A binder for the CRISPR-associated endoribonuclease Cas2 from a Chloroflexota bacterium faces a chemically mixed surface. The site consists mostly of helices and loops, where nonpolar side chains lie among polar and charged ones. A partner must cover the former while paying for any water it strips from the latter. Here that partner is a 118-residue nanobody, mutated in rounds that are each compared with the current lead, the best design so far. All structures and binding effects are computed estimates, untested by experiment.

Target sequence: MRYLISYDLRAPNRDYERLYSALDGIGAKRVLESAWAVQVTNMGAAGIRDWVRQYTDDDDGVLVSPLQTDWAAWRAQVNINDV

Starting nanobody: QVQLVESGGGLVQPGGSLRLSCVASGFTLSSYDMNWFRQAPGKEREFVAGVGGVFPFTYYADSVKGRFTVSRDDAKNTVYLQMNSLKPEDTGVYYCKRLKLYGVPALWGQGTQVTVSS

The two are predicted to dock like this:
């Protein structure tokens, strides 16, 4: 199933390079500056959220939702159909 | 007791190789993402390499990419760091880290010294 991962990174002094490398490592594609799309099987939105939180602080926001076929994007960095 | 114990450090000449091991005890490694960090004298700990638990992937700091390889053997509850083409700049204490997971805090090993000197 395809999922949208979105985050709100609130800590100004944190190095989030490990988060970006980990998302890239699981095959996620960056759609917007704070939004990624990923194809995942055998894991639901809560599992993906908990995995992402390994790389964020408790103050950061994380949202994970299924991406249905009725999506739309403006100025996206990638076509979600290619994820 | 829940712990990580690193080994395999030592003194090596530039261009040499070392293989570090990180043995976990008191918990099962298989679910956790694991990282290697290092700390040079007078500097903060810096990320070196990471290996995924649930998702199979590896990633590296730019300074070690192409020279270091991280791996895991979950049957032996162990993470490895193969370090090739070592440089004096790689000198430091190398730490294994189990990343936090919901309800479970991060865990650091004690470290193993790596010294690259002619």
């Amino acid at each position: 199933m395809r999922y949208l991962i979105s985050y709100d990174l609130r800590a100004p002094n944190r190095d989030y390079e490990r988060l970006y490398s980990a998302l890239d490592g699981i095959g996620a594609k960056r759609v917007l500056e704070s939004a990624w799309a990923v194809q995942v099987t055998n894991m639901g939105a809560a599992g993906i959220r908990d995995w992402v939180r390994q790389y964020t602080d408790d103050d950061d926001g994380v949202l994970v939702s299924p991406l249905q076929t009725d999506w739309a994007a403006w100025r996206a960095q990638v076509n979600i159909n290619d994820v | 007791q829940v712990q990580l114990v690193e080994s395999g450090g030592g003194l090596v000449q530039p261009g040499g190789s070392l293989r570090l091991s990180c043995v976990a005890s008191g918990f099962t490694l298989s679910s956790y993402d694991m990282n290697w960090f290092r700390q040079a004298p007078g500097k903060e700990r810096e990320f070196v390499a990471g290996v995924g638990g649930v998702f199979p992937f590896t990633y590296y700091a730019d300074s070690v990419k192409g020279r270091f390889t991280v791996s895991r053997d979950d049957a032996k509850n162990t993470v490895y760091l193969q370090m090739n083409s070592l440089k004096p700049e790689d000198t430091g204490v190398y730490y294994c880290k189990r990343l936090k997971l919901y309800g479970v805090p991060a865990l650091w090993g004690q470290g193993t010294q790596v010294t690259v000197s002619s």

Residues are numbered sequentially along each chain, without an antibody numbering scheme.

## Round 1: position 55

The first mutation puts leucine in place of Phe55 in the binder's CDR2. The starting design cannot be placed reliably on the target, so the phenylalanine has no known partners. The predicted call for leucine is worse. The variant is equally hard to place, leaving no contacts to explain the result.

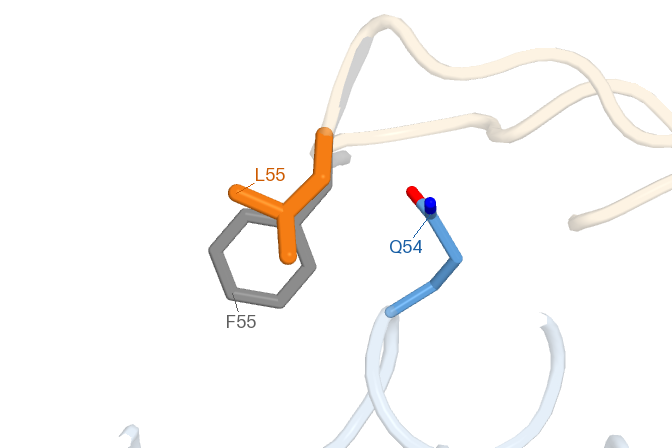
Leucine in place of Phe55 with target Gln54, the old binder overlaid on the new pose (old side chain gray, new one orange, target residues blue). The close-ups each come from a single predicted structure, whose polar contacts are dashed; the discussion ignores those that don't recur across predictions.

## Round 2: position 59

Arginine in place of the binder's Tyr59 exchanges a CDR2 aromatic ring, its contacts unknown, for a flexible cation. With arginine, the binder is predicted to hold the target less tightly. Its position remains uncertain, and the starting design stays the current lead.

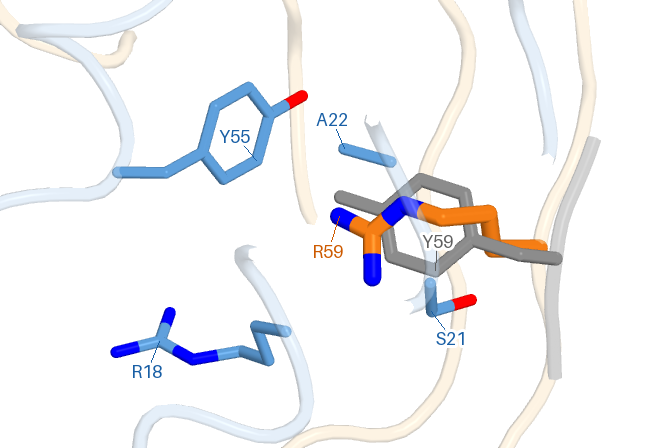
Arginine in place of Tyr59, with target Arg18, Ser21, Ala22 and Tyr55.

## Round 3: position 35

In CDR1, arginine in place of the binder's Asn35 adds length and charge where no contact is established. Modeled recognition of the target is poorer in this variant. No dependable complex emerges to show why.

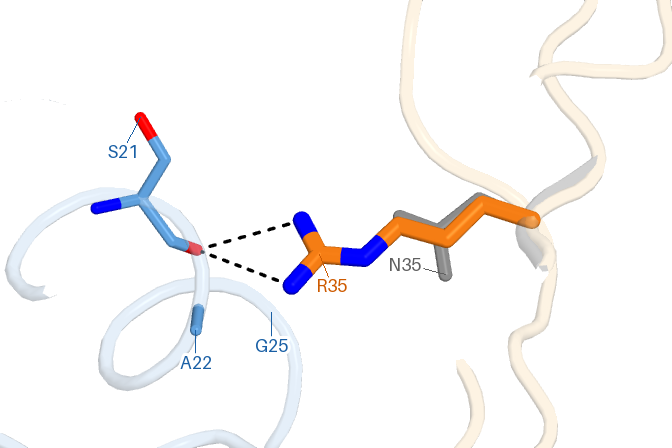
Arginine in place of Asn35 with target Ser21, Ala22 and Gly25, the old binder overlaid on the new pose.

## Round 4: positions 57 and 100

Tyrosine goes in place of both Phe57 in CDR2 and Lys100 in CDR3, binder residues with no assigned partners. Following these mutations, the binder is expected to bind more weakly. The arrangement is still unresolved, and the two effects cannot be separated.

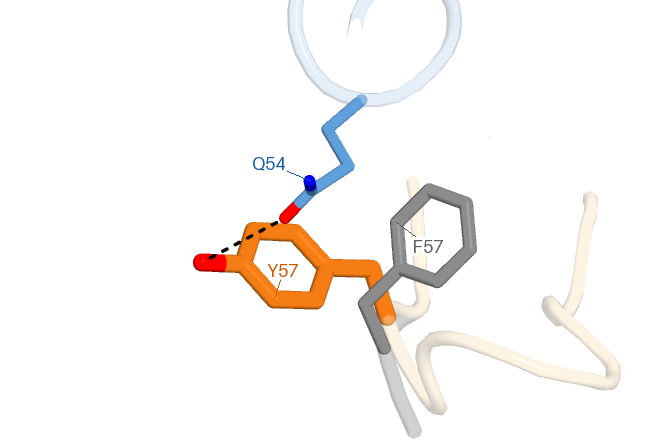
Tyrosine in place of Phe57 with target Gln54, the old binder overlaid on the new pose.

## Round 5: positions 55 and 100

The binder receives tryptophan in place of Phe55 and leucine in place of Lys100, again without known contacts. Modeling of this pair indicates impaired binding. The added nonpolar surface yields no credible pose, and neither mutation can be blamed alone.

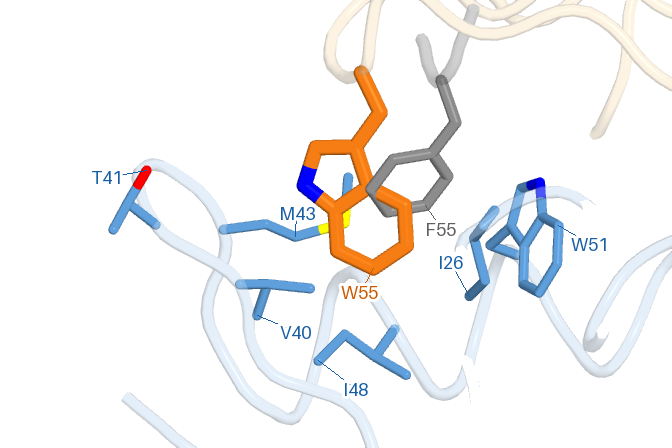
Tryptophan in place of Phe55, with target Ile26, Val40, Thr41, Met43, Ile48 and Trp51.

## Round 6: position 99

Tyrosine in place of the binder's Leu99, whose partners are likewise undefined, brings a ring and a hydroxyl into CDR3. The computed verdict is worse. The binder still has no settled orientation from which to infer a cause.

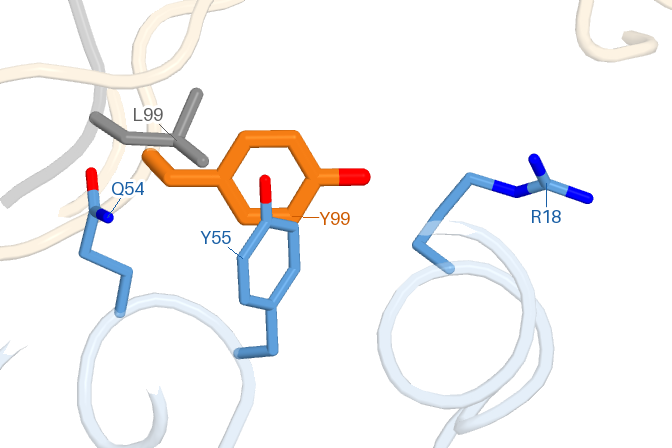
Tyrosine in place of Leu99, with target Arg18, Gln54 and Tyr55.

## Round 7: position 100

Histidine in place of the binder's Lys100, still without assigned contacts, shortens the side chain and largely removes its charge. With histidine, the modeled binder appears to bind less tightly. No trustworthy pose results, although every unfavorable variant at this position shares the loss of a cation, which may matter.

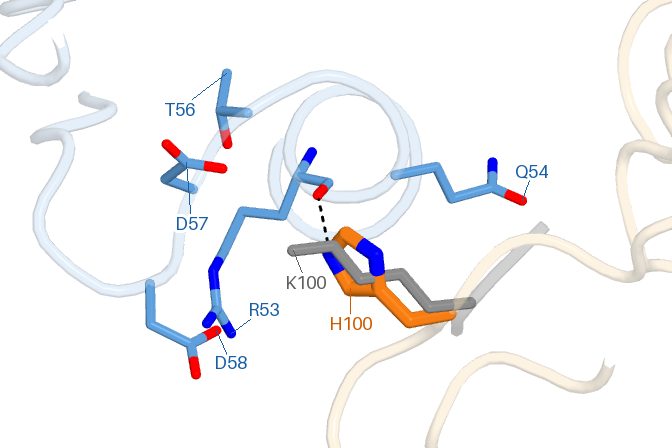
Histidine in place of Lys100, with target Arg53, Gln54, Thr56, Asp57 and Asp58.

## Round 8: position 102

Lysine in place of the binder's Tyr102 adds a charge to CDR3, at another position with no established partner. In this variant, predicted recognition of the target is better, and it becomes the current lead. The complex is now defined well enough to read, with Lys102 resting against target Asp50. A cation plausibly suits this acidic neighbor better than a ring does, though no salt bridge is evident.

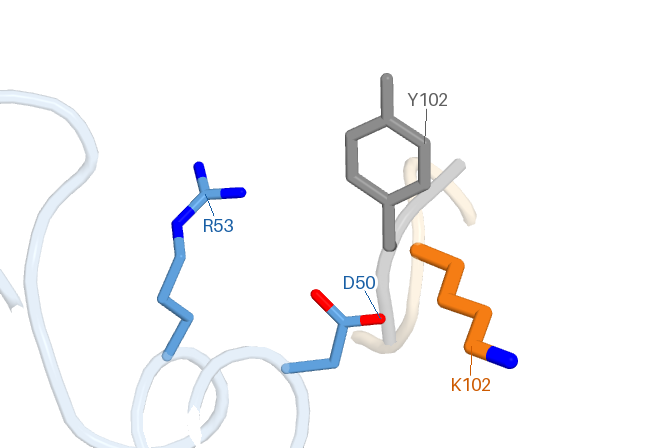
Lysine in place of Tyr102, with target Asp50 and Arg53.

## Round 9: position 57

Leucine goes in place of the binder's Phe57, which in the current lead lies against Ala22, Gly25, Ile26 and Trp51 on the target's helices. Following this mutation, computed binding is much weaker. The binder can no longer be placed reliably. Alanine and glycine leave a shallow surface that a flat ring can cover, and a smaller, branched side chain probably cannot span it.

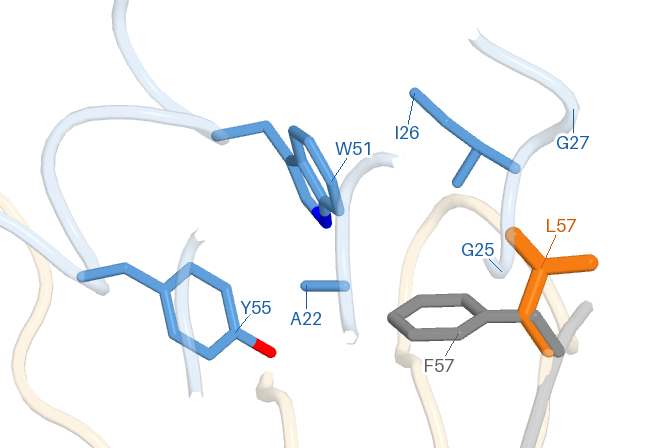
Leucine in place of Phe57, overlaid on the earlier design's pose, with target Ala22, Gly25, Ile26, Gly27, Trp51 and Tyr55.

## Round 10: position 97

Tryptophan goes in place of the binder's Lys97, a CDR3 residue whose positive charge sits close to that of target Arg18. The model indicates essentially unaltered binding, and the mutation is not carried forward. Tryptophan does contact Arg18 and removes the like-charge pairing. Either that repulsion is mild or the cost of accommodating a bulky ring offsets the relief.

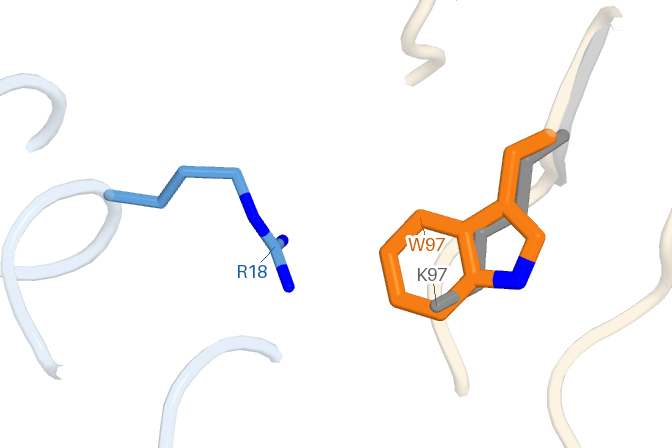
Tryptophan in place of Lys97, with target Arg18.

## Round 11: positions 31 and 59

The binder receives leucine in place of Ser31 and valine in place of Tyr59. The CDR1 serine has no consistent partner, while the tyrosine contacts target Arg18 and Ser21 and hydrogen-bonds to target Tyr55. The predicted call is far better, and both mutations enter the current lead.

Leu31 also lacks a consistent partner, and Val59 retains only target Ser21. Elsewhere, the binder's Lys102 gains a salt bridge to target Asp50, while its Phe37 and Lys97 lose their proximity to target Arg18. The binder may have settled into an orientation with better charge pairing, but neither mutation is tested alone, so the credit belongs to the pair.

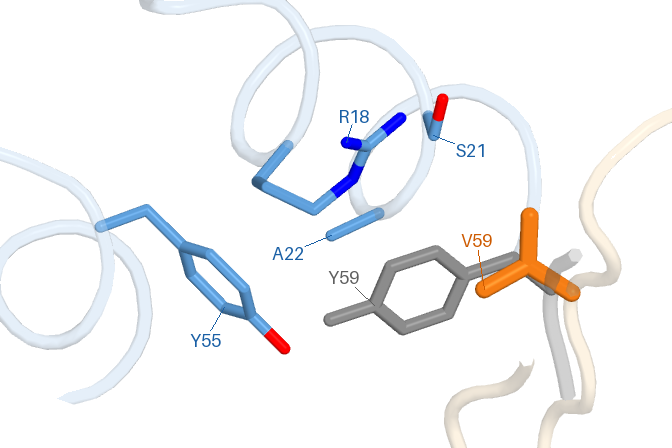
Valine in place of Tyr59, with target Arg18, Ser21, Ala22 and Tyr55.

## Round 12: position 57

Tyrosine in place of the binder's Phe57 adds a hydroxyl to the ring that covers target Ala22, Gly25, Ile26 and Trp51. With tyrosine, the binder is predicted to bind less tightly. The ring keeps these partners and gains a hydrogen bond to target Tyr55, but the binder's Asp33 loses one to target Gln54. Accommodating the hydroxyl seems to disturb the neighboring polar network, so the new bond brings no net benefit.

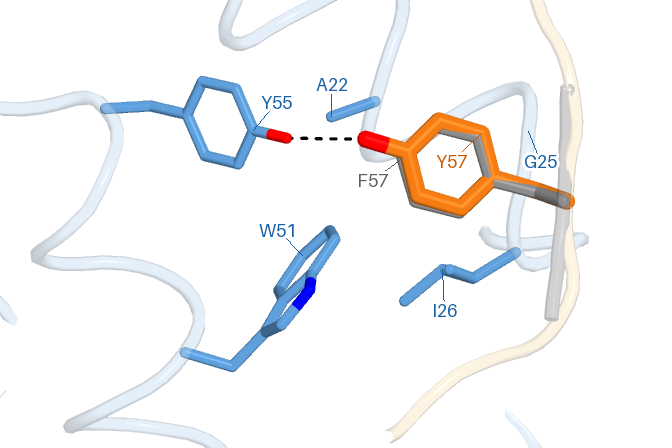
Tyrosine in place of Phe57, with target Ala22, Gly25, Ile26, Trp51 and Tyr55.

## Round 13: position 101

Lysine goes in place of the binder's Leu101, which leans on target Gln54. In this variant, modeled recognition is far poorer. The complex loses its defined arrangement, so any explanation is tentative. The mutation may sacrifice useful nonpolar contact while crowding another cation between the binder's Lys100 and Lys102.

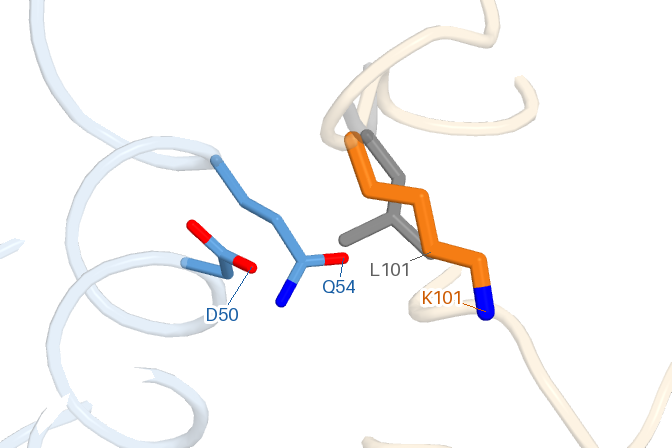
Lysine in place of Leu101, with target Asp50 and Gln54.

## Round 14: position 32

Asparagine goes in place of the binder's Tyr32, a CDR1 residue that only grazes target Gln54. Following this mutation, binding is expected to be weaker. Asparagine makes the same marginal contact, and the binder's Phe37 returns to target Arg18. These contacts do not explain the loss; the tyrosine may help support its own loop.

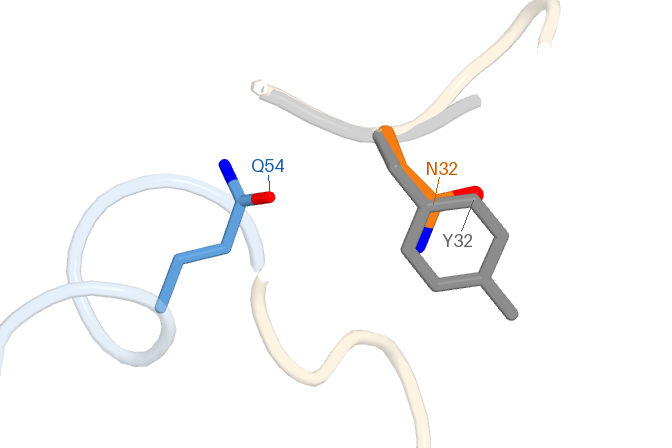
Asparagine in place of Tyr32, with target Gln54.

## Round 15: position 55

Leucine in place of the binder's Phe55 is tried again, now that the ring contacts target Ile26, Val40, Met43 and Trp51. The model indicates improved binding, and the variant becomes the current lead. Leucine gives up Val40 but keeps the other partners, and may fit among them with less strain. The same mutation is unfavorable in round 1, so its benefit apparently depends on the rest of the interface being in place.

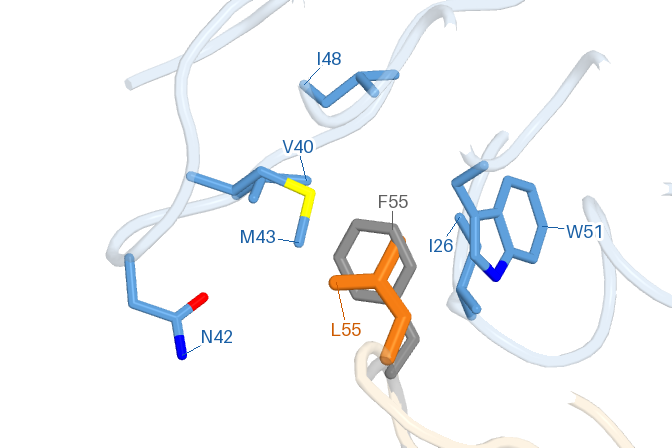
Leucine in place of Phe55, with target Ile26, Val40, Asn42, Met43, Ile48 and Trp51.

## Round 16: position 55

Valine in place of the binder's Leu55 shortens the side chain that meets target Ile26, Met43 and Trp51. The computed verdict is far worse. No reliable pose survives. Valine branches nearer the backbone and probably cannot reach this nonpolar cluster.

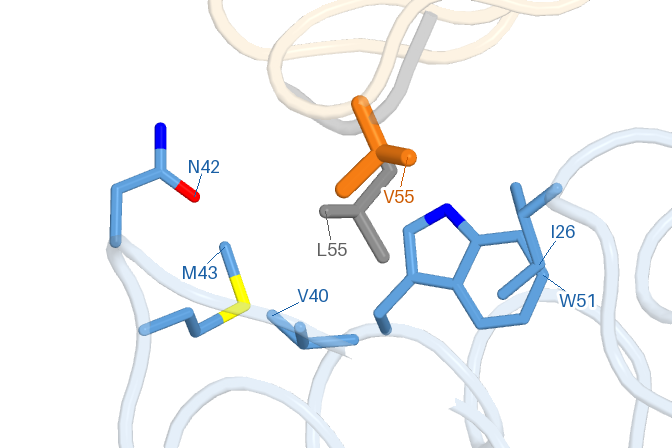
Valine in place of Leu55, overlaid on the earlier design's pose, with target Ile26, Val40, Asn42, Met43 and Trp51.

## Round 17: position 57

Leucine in place of the binder's Phe57 is revisited in the current lead, where the ring still covers target Ala22, Gly25, Ile26 and Trp51. With leucine, the binder is predicted to bind much less tightly. Its placement becomes uncertain, as in round 9, suggesting that the intervening mutations have not relieved its dependence on this ring.

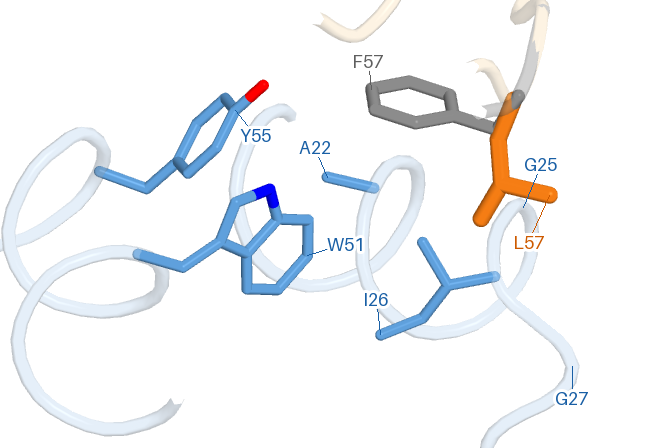
Leucine in place of Phe57, overlaid on the earlier design's pose, with target Ala22, Gly25, Ile26, Gly27, Trp51 and Tyr55.

## The resulting interface

The best design overall comes from round 15 and carries leucine in place of Ser31 and Phe55, valine in place of Tyr59, and lysine in place of Tyr102. It is predicted to bind far better than the starting nanobody, with moderate confidence in the modeled interface.

Final nanobody: QVQLVESGGGLVQPGGSLRLSCVASGFTLSLYDMNWFRQAPGKEREFVAGVGGVLPFTVYADSVKGRFTVSRDDAKNTVYLQMNSLKPEDTGVYYCKRLKLKGVPALWGQGTQVTVSS

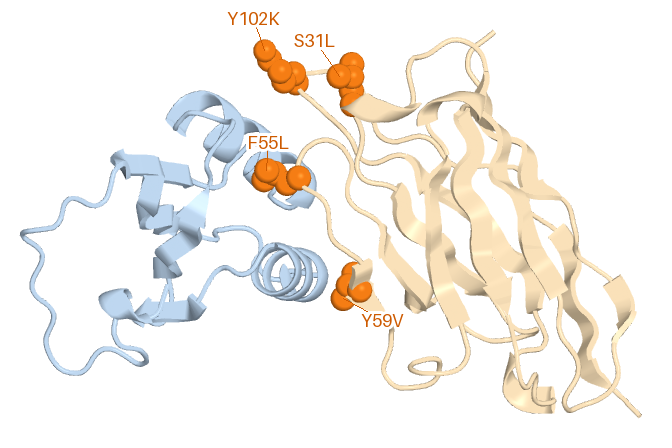
The whole final complex, with the target pale blue, the binder pale orange and side chains that differ from the start as orange spheres.

The predictions favor closely fitted nonpolar side chains in CDR2. Binder position 57 calls for phenylalanine over target Ala22, Gly25, Ile26 and Trp51. Position 55 does best with leucine against target Ile26, Met43 and Trp51, while the binder's Val54 also meets Met43.

On the target's neighboring polar stretch, the binder's Asp33 hydrogen-bonds to Trp51, Gln54 and Tyr55. Its Leu99 and Leu101 rest on Gln54, with Leu99 also reaching Tyr55. Cations are favored where they meet acids: the binder's Lys102 pairs with target Asp50, and its Lys100 pairs with target Asp58 and hydrogen-bonds to the backbone of target Thr56. The framework's Phe47 contacts target Arg18, though it is never varied.

The predictions also favor keeping the binder's Tyr32, and Leu31 and Val59 as a pair. They argue against shortening position 55 to valine, removing or hydroxylating the ring at 57, and placing lysine at 101, where a nonpolar side chain suits the target better.